# Mutations in a nanobody directed at a DUF2158 domain-containing protein

Target, a DUF2158 domain-containing protein: MSFEPGDTVQLKSGGPLMTVEQVGKAAMTGEDTVWCVWFEKVGSRQARQEATFRPTSLEKSSPSYGGSFSVSRA

Starting nanobody (VHH, 118 residues): EVQLVESGGGLVQPGGSLRLSCAASGFTLRSRIMSWVRQAPGKGLEWIGRIQQLTPPEYNPSLQSLVTISRDNSKNTLYLQMNSLRAEDTATYYCARNAPPSDGFDYWGQGTTVTVSS

Folding the sequences together gives this model.
């Protein structure tokens, strides 16, 4: 699976919707790595979160929108 | 301002155990990727491992049987548990904040020294 900065992704096991910030190799391990960010609400503000993943643990995903009428959350 | 302060180092006998702490301030520890790194006297830096959200901690394969990284987010504190210590584990131990996507760390603590000696 190939990822690019700007892709929206989730862990195959579930979790928050995240944005790919960068793709490359981790200096410490030399392994293919995808750097991801997402935001969590803390009071009235959004707090930036980050983590890194192996490409094999991620799948491309899209926000639930696009005219979906029955389960849209916003 | 961002600060990282390691503590818990000292003299320990071979085969002993020790838990190091890293108190973080100026940022929310849970939100970042954090590493432990060590430097033995006269040697280069050796990465021990890292902790982040959503995955188990990751370790240097040569050390993984000896170490456990954990954190207490309510105390904004990172921990390194070391077991079965040997003389070659004598080093200064640092916690460091990873700076993705770059290769390095943007903040380091002052270090805490562990001496393993009989």
């Amino acid at each position: 699976m190939s990822f690019e900065p700007g892709d929206t992704v989730q862990l195959k096991s579930g979790g928050p919707l995240m944005t790919v910030e960068q793709v490359g190799k981790a200096a410490m391990t030399g392994e293919d790595t995808v750097w991801c960010v997402w935001f969590e609400k803390v009071g009235s503000r959004q707090a930036r979160q980050e983590a890194t993943f192996r490409p094999t643990s991620l799948e491309k995903s899209s926000p639930s929108y696009g005219g979906s009428f029955s389960v849209s959350r916003a | 301002e961002v600060q990282l302060v390691e503590s818990g180092g000292g003299l320990v006998q071979p085969g002993g155990s020790l838990r190091l702490s890293c108190a973080a301030s100026g940022f929310t520890l849970r939100s970042r990727i954090m590493s432990w790194v060590r430097q033995a006297p006269g040697k280069g830096l050796e990465w021990i491992g890292r902790i982040q959200q959503l995955t188990p901690p990751e370790y240097n394969p040569s050390l993984q049987s000896l170490v456990t990284i954990s954190r207490d987010n309510s105390k904004n504190t990172l921990y390194l548990q070391m077991n079965s210590l040997r003389a070659e584990d004598t080093a200064t131990y640092y916690c460091a904040r990873n700076a993705p996507p770059s290769d390095g760390f943007d903040y380091w603590g002052q270090g805490t020294t562990v001496t393993v000696s009989s």

The target site lay mainly on strands. It offered aromatic side chains (Trp35, Trp38, Phe53), acidic ones (Glu31, Glu40, Glu50) and a loop carrying Met28. The nanobody used all three complementarity-determining regions (CDRs) and its framework residue Trp47. Residues are numbered sequentially along each chain, without an antibody numbering scheme.

All structures and binding effects were computed, and none was tested experimentally.

## Leucine in place of Gln53

Judged against the starting design, leucine in place of Gln53 in CDR2 diminished predicted binding. The glutamine had rested on target Trp38 and hydrogen-bonded to target Gln49. Leucine touched both but could not form that bond, which probably explained the loss.

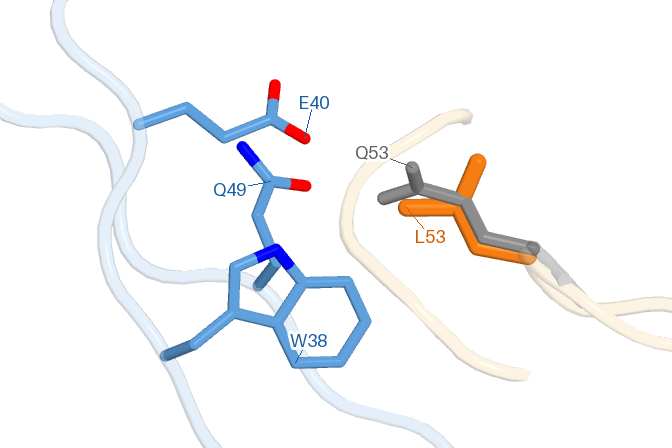
Leucine (orange) in place of binder Gln53 (gray), with target Trp38, Glu40 and Gln49 in blue. Only one of the repeated predictions is pictured each time, with dashes for its possible hydrogen bonds; the text counts only contacts that most of the models share.

## Serine in place of Ala99, glycine in place of Pro100

Once serine replaced Ala99 and glycine replaced Pro100 in CDR3, predicted affinity was about the same. The proline had lain against target Trp35, whereas both new residues only grazed target Gln22 and Trp35. Binder Ile33 and Asn98 gained contact with the tryptophan, possibly compensating. The starting design was retained.

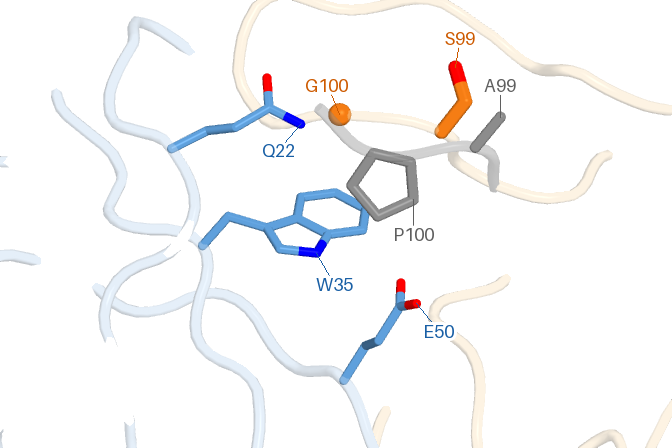
Serine and glycine in place of binder Ala99 and Pro100, with target Gln22, Trp35 and Glu50.

## Tyrosine in place of Gln53, valine in place of Pro100

With tyrosine in place of Gln53 and valine in place of Pro100, predicted binding fell sharply. The original residues had engaged target Trp38, Gln49 and Trp35. The variant could not be placed reliably on the target, so its contacts offered no explanation.

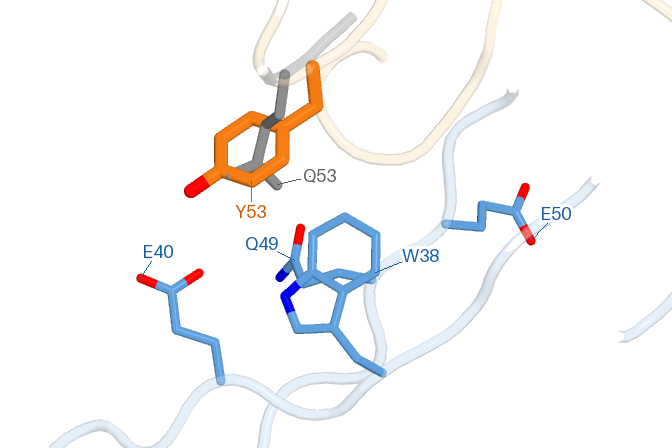
Tyrosine in place of binder Gln53, with target Trp38, Glu40, Gln49 and Glu50.

## Valine in place of Thr55

The predicted change for valine in place of Thr55 in CDR2 was a decrease in binding. Both side chains lay against target Phe53, and the contacts did not account for the result. The two are similar in shape, so the threonine hydroxyl may have mattered.

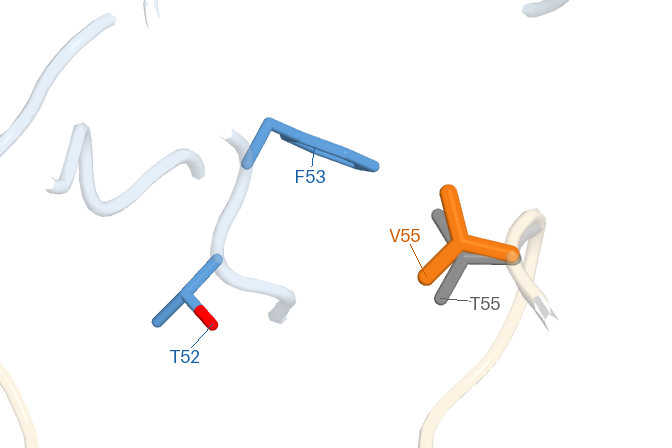
Valine in place of binder Thr55, with target Thr52 and Phe53.

## Lysine in place of Arg32, tyrosine in place of Gln53

The variant with lysine in place of Arg32 in CDR1 and tyrosine in place of Gln53 had far lower predicted affinity than the starting design. The arginine had formed a salt bridge with target Glu50. Lysine preserved the charge, yet no dependable complex emerged. Both variants with binder Tyr53 had now fared badly, hinting that its ring fitted poorly beside target Trp38, although it was never tested alone.

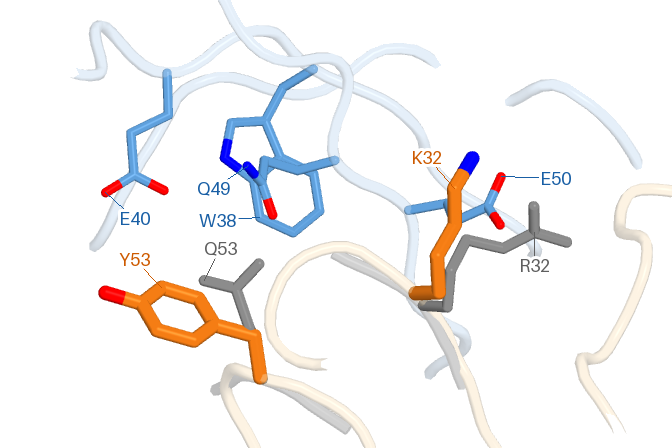
Lysine and tyrosine in place of binder Arg32 and Gln53, with target Trp38, Glu40, Gln49 and Glu50.

## Tyrosine in place of Ile33, leucine in place of Phe105

Against the starting design, tyrosine in place of Ile33 in CDR1 and leucine in place of Phe105 in CDR3 greatly diminished modelled binding. The isoleucine had sat against target Ala51 and Thr52, and the phenylalanine against target Met28. The variant's binding mode was uncertain. A ring may have crowded the target strand, but the two mutations were not separated.

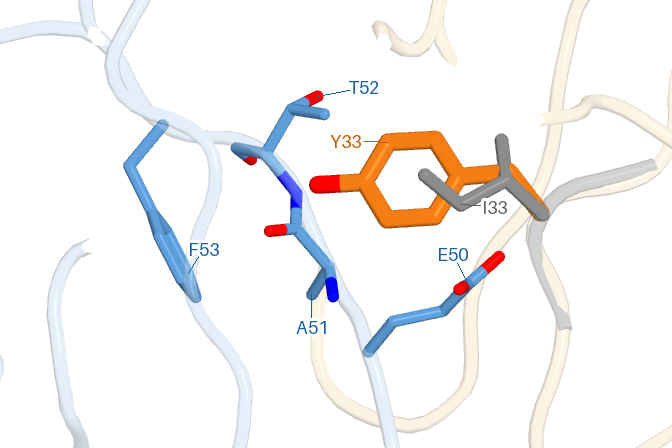
Tyrosine in place of binder Ile33, overlaid on the earlier design's pose, with target Glu50, Ala51, Thr52 and Phe53.

## Histidine in place of Arg30, glutamate in place of Arg32

Once CDR1 carried histidine in place of Arg30 and glutamate in place of Arg32, expected affinity was much lower. The salt bridges to target Glu40 and Glu50 both disappeared. Histidine only brushed target Gln49, and glutamate brought a negative charge close to target Glu50. This acidic patch appeared to need positive partners.

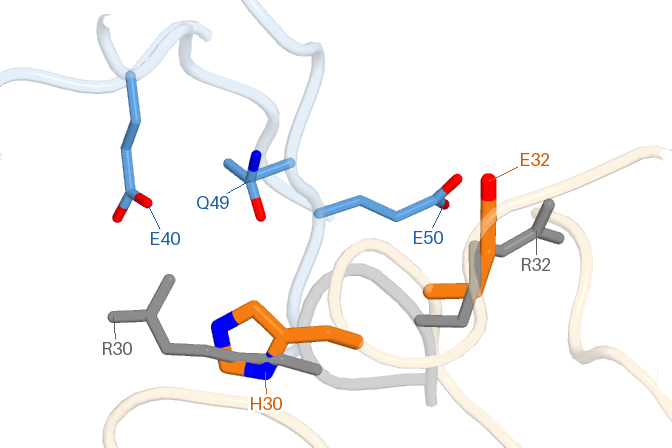
Histidine and glutamate in place of binder Arg30 and Arg32, with target Glu40, Gln49 and Glu50.

## Aspartate in place of Asn98

With aspartate in place of Asn98 in CDR3, predicted binding rose, and this variant became the best design so far. The asparagine had made marginal contact with target Glu50, while the aspartate had no consistent target partner. Binder Ser31 gained packing against target Gln49, as did binder Pro101 against target Gly24. Binder Gln52 lost a hydrogen bond to target Thr52, and binder Asp103 lost contact with target Ala27. The benefit was probably indirect, perhaps through the shape of CDR3.

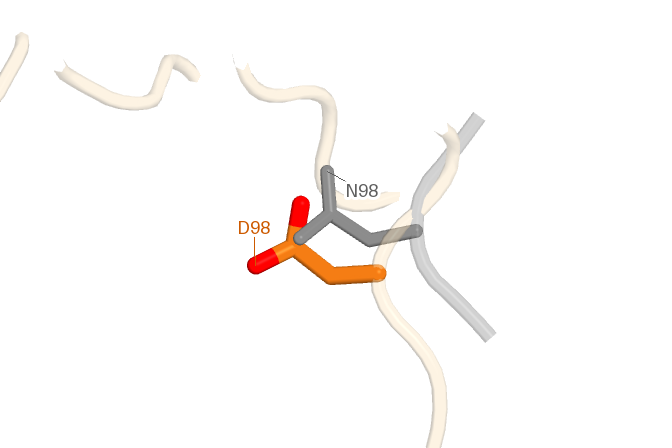
Aspartate in place of binder Asn98, with no target residue near enough to be drawn.

## Tyrosine in place of Arg32, tryptophan in place of Ile33

The computed change for tyrosine in place of Arg32 and tryptophan in place of Ile33 was a large decrease in binding. In the best design so far, the arginine paired with target Glu50, and the isoleucine fitted among target Trp35, Glu50, Ala51 and Thr52. The variant had no well-defined placement. Lost charge and added bulk were both plausible causes.

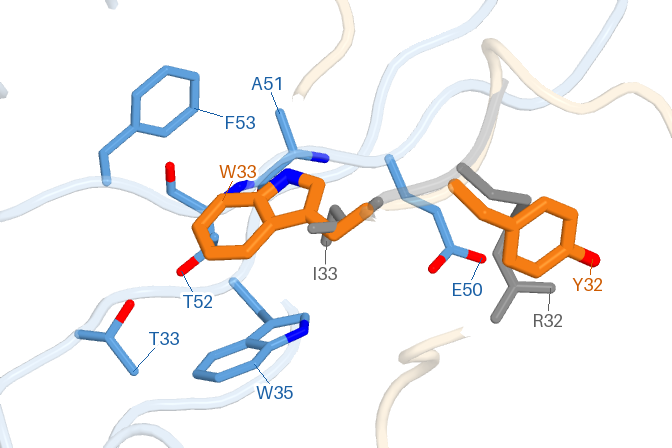
Tyrosine and tryptophan in place of binder Arg32 and Ile33, overlaid on the earlier design's pose, with target Trp35, Glu50, Ala51 and Thr52.

## Serine in place of Arg30, glycine in place of Thr55

The variant with serine in place of Arg30 and glycine in place of Thr55 fell far below the best design so far in predicted affinity. Its interface could not be modelled with confidence. Serine lacked the charge for the salt bridge to target Glu40, and glycine had no side chain to lay against target Phe53, so either could have contributed.

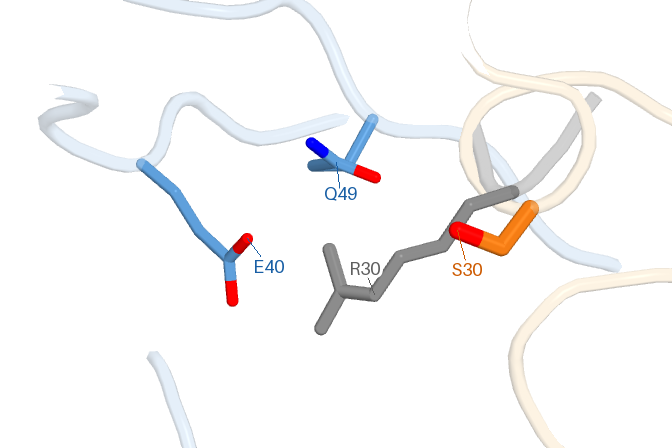
Serine in place of binder Arg30, with target Glu40 and Gln49.

## Tyrosine in place of Gln52

Judged against the best design so far, tyrosine in place of Gln52 in CDR2 severely weakened predicted binding. The glutamine had lain along target Ala51 and Thr52 and hydrogen-bonded to the latter's backbone. This mutation alone left the complex unresolved, suggesting that a bulky ring could not substitute for a slender amide so close to the strand.

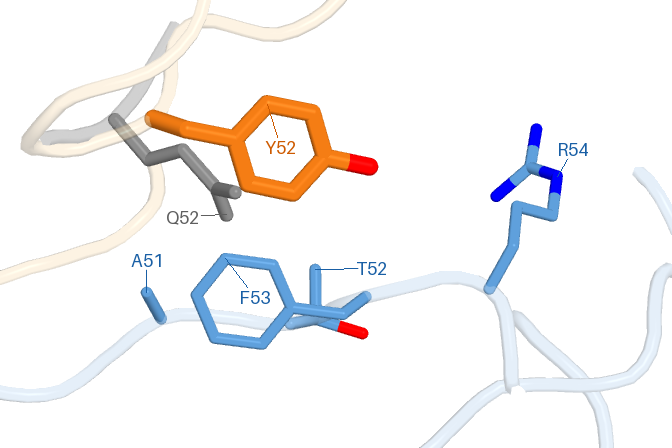
Tyrosine in place of binder Gln52, overlaid on the earlier design's pose, with target Ala51, Thr52, Phe53 and Arg54.

## Lysine in place of Arg50, arginine in place of Glu58

Once CDR2 held lysine in place of Arg50 and arginine in place of Glu58, modelled affinity was far lower. Binder Arg50 had only skimmed target Ala26, Thr29 and Thr52. Binder Glu58 had been near the like-charged target Glu31 but had also formed a salt bridge with target Arg54. Reversing its charge may have turned that bridge into a repulsion, though no reliable structure was obtained and the lysine's role was unknown.

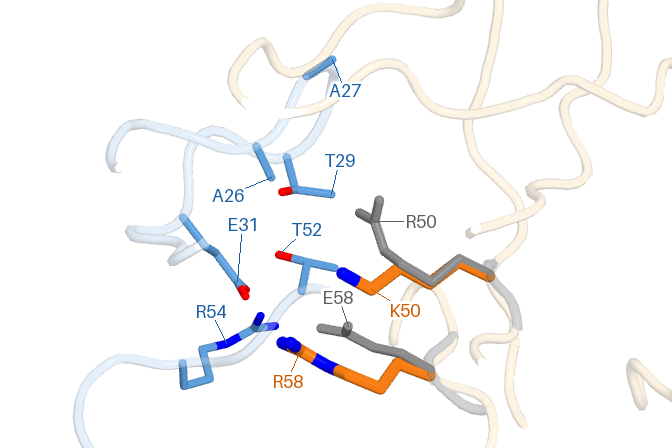
Lysine and arginine in place of binder Arg50 and Glu58, overlaid on the earlier design's pose, with target Ala26, Thr29, Glu31, Thr52 and Arg54.

## Serine in place of Ala99, glycine in place of Pro100, alongside Asp98

When serine in place of Ala99 and glycine in place of Pro100 were added to the Asp98 design, predicted binding went up, and both were carried forward. Binder position 99 exchanged a faint contact with target Trp35 for a backbone hydrogen bond to target Gln22. Position 100 stayed in light contact with both. The same pair had been neutral earlier, so its value apparently depended on binder Asp98.

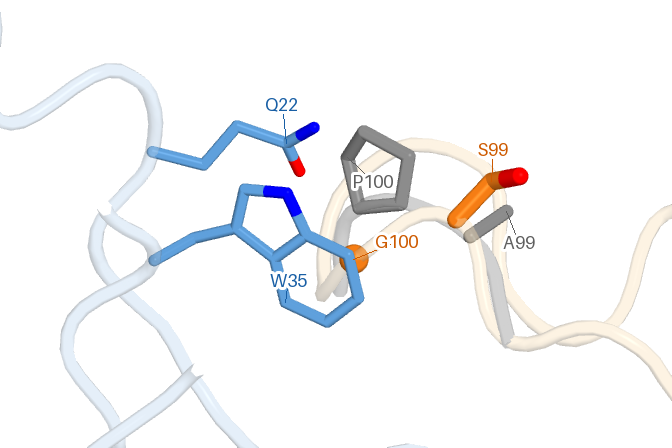
Serine and glycine in place of binder Ala99 and Pro100, with target Gln22 and Trp35.

## Valine in place of Ile33, leucine in place of Phe105

The predicted change for valine in place of Ile33 and leucine in place of Phe105 was an increase in binding, and both were kept. Valine retained contact with target Trp35 and Ala51 but no longer pressed on target Glu50. Leucine reached target Ala27 as well as Met28. Smaller aliphatic side chains seemed to suit these surfaces, although neither could be credited alone. The result also pointed to tyrosine as the likelier problem in the earlier variant with binder Tyr33 and Leu105.

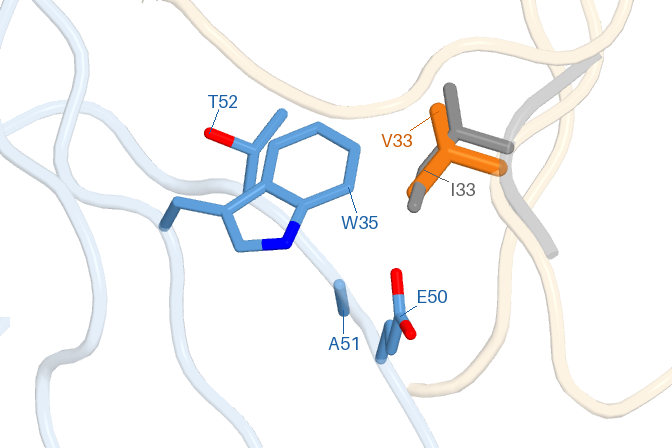
Valine in place of binder Ile33, with target Trp35, Glu50, Ala51 and Thr52.

## Glutamate in place of Ser99, tyrosine in place of Leu105

The variant with glutamate in place of Ser99 and tyrosine in place of Leu105 roughly matched the best design so far in predicted affinity and was not adopted. Glutamate kept the backbone hydrogen bond to target Gln22, and tyrosine still covered target Ala27 and Met28. Binder framework Leu45 also met that methionine, without evident benefit.

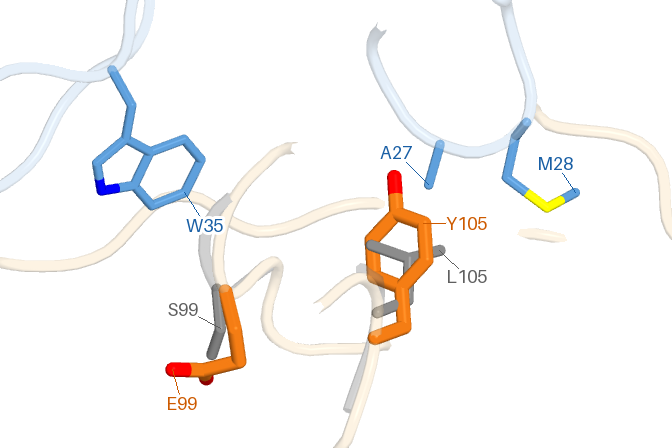
Glutamate and tyrosine in place of binder Ser99 and Leu105, with target Ala27, Met28 and Trp35.

## Serine in place of Arg30, methionine in place of Pro101

Compared with the best design so far, serine in place of Arg30 and methionine in place of Pro101 in CDR3 diminished expected binding. Serine gave up the salt bridge to target Glu40. The proline had nestled against target Gln22 through Lys25, Thr33 and Trp35, of which methionine reached only Gln22. Binder Ser99 also lost its backbone hydrogen bond, and binder Val33 and Asp98 lost the contacts they by then made with target Trp35. Either mutation could have caused the decline.

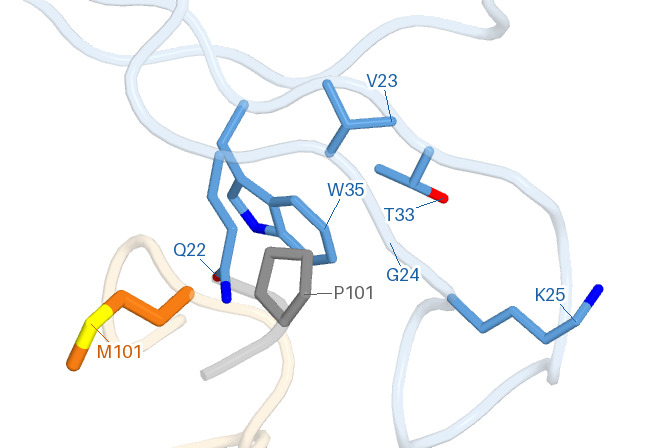
Methionine in place of binder Pro101, with target Gln22 through Lys25, Thr33 and Trp35.

## Threonine in place of Ser31, lysine in place of Ser102

Once threonine replaced Ser31 in CDR1 and lysine replaced Ser102 in CDR3, computed affinity was essentially unchanged, and neither was kept. The serines' side-chain hydrogen bonds to target Gln49 and Gln22 were lost, although threonine still touched Gln49. The backbone hydrogen bonds to target Glu50 and Gln22 survived and may have mattered more.

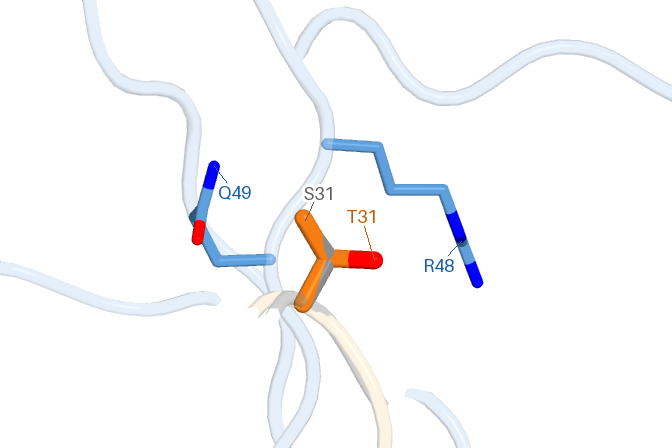
Threonine in place of binder Ser31, with target Arg48 and Gln49.

## Final design and preferences of the site

The best design overall carried Val33, Asp98, Ser99, Gly100 and Leu105. Its predicted binding was far better than that of the starting nanobody, and its interface was modelled with confidence.

Final sequence: EVQLVESGGGLVQPGGSLRLSCAASGFTLRSRVMSWVRQAPGKGLEWIGRIQQLTPPEYNPSLQSLVTISRDNSKNTLYLQMNSLRAEDTATYYCARDSGPSDGLDYWGQGTTVTVSS

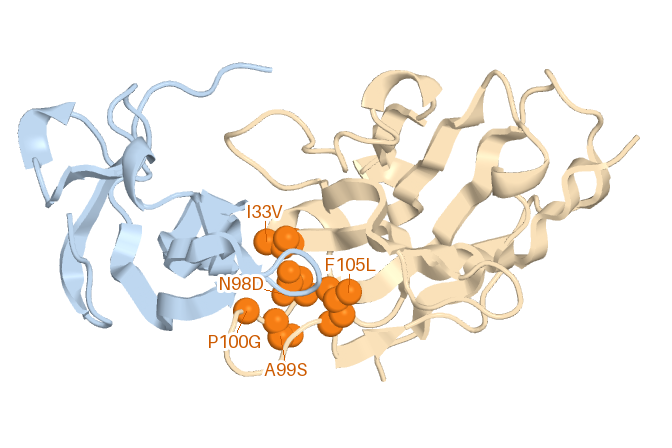
The final complex, with the target in pale blue, the binder in pale orange and the side chains that differ from the start as orange spheres.

In CDR1, the predictions favored arginines at binder positions 30 and 32, facing target Glu40 and Glu50, and a compact aliphatic residue at 33. In CDR2 they favored hydrogen-bonding glutamines at 52 and 53, and threonine over valine at 55. Binder Glu58 paired with target Arg54. Binder Leu54, against target Leu11, Pro16, Trp38 and Phe53, and binder Trp47, against target Met28 and Thr29, supplied hydrophobic contacts but were never varied.

In CDR3, the favored arrangement combined Asp98 with Ser99 and Gly100, held Pro101 against the target strands, and made backbone hydrogen bonds to target Gln22. Binder positions 31, 99, 102 and 105 tolerated some change in side chain.

The predictions disfavored tyrosine at binder position 52 and leucine at 53. On evidence from paired mutations only, they also argued against large aromatic residues at 33 or 53, removal of the CDR1 arginines, charge reversal at 58 and replacement of Pro101.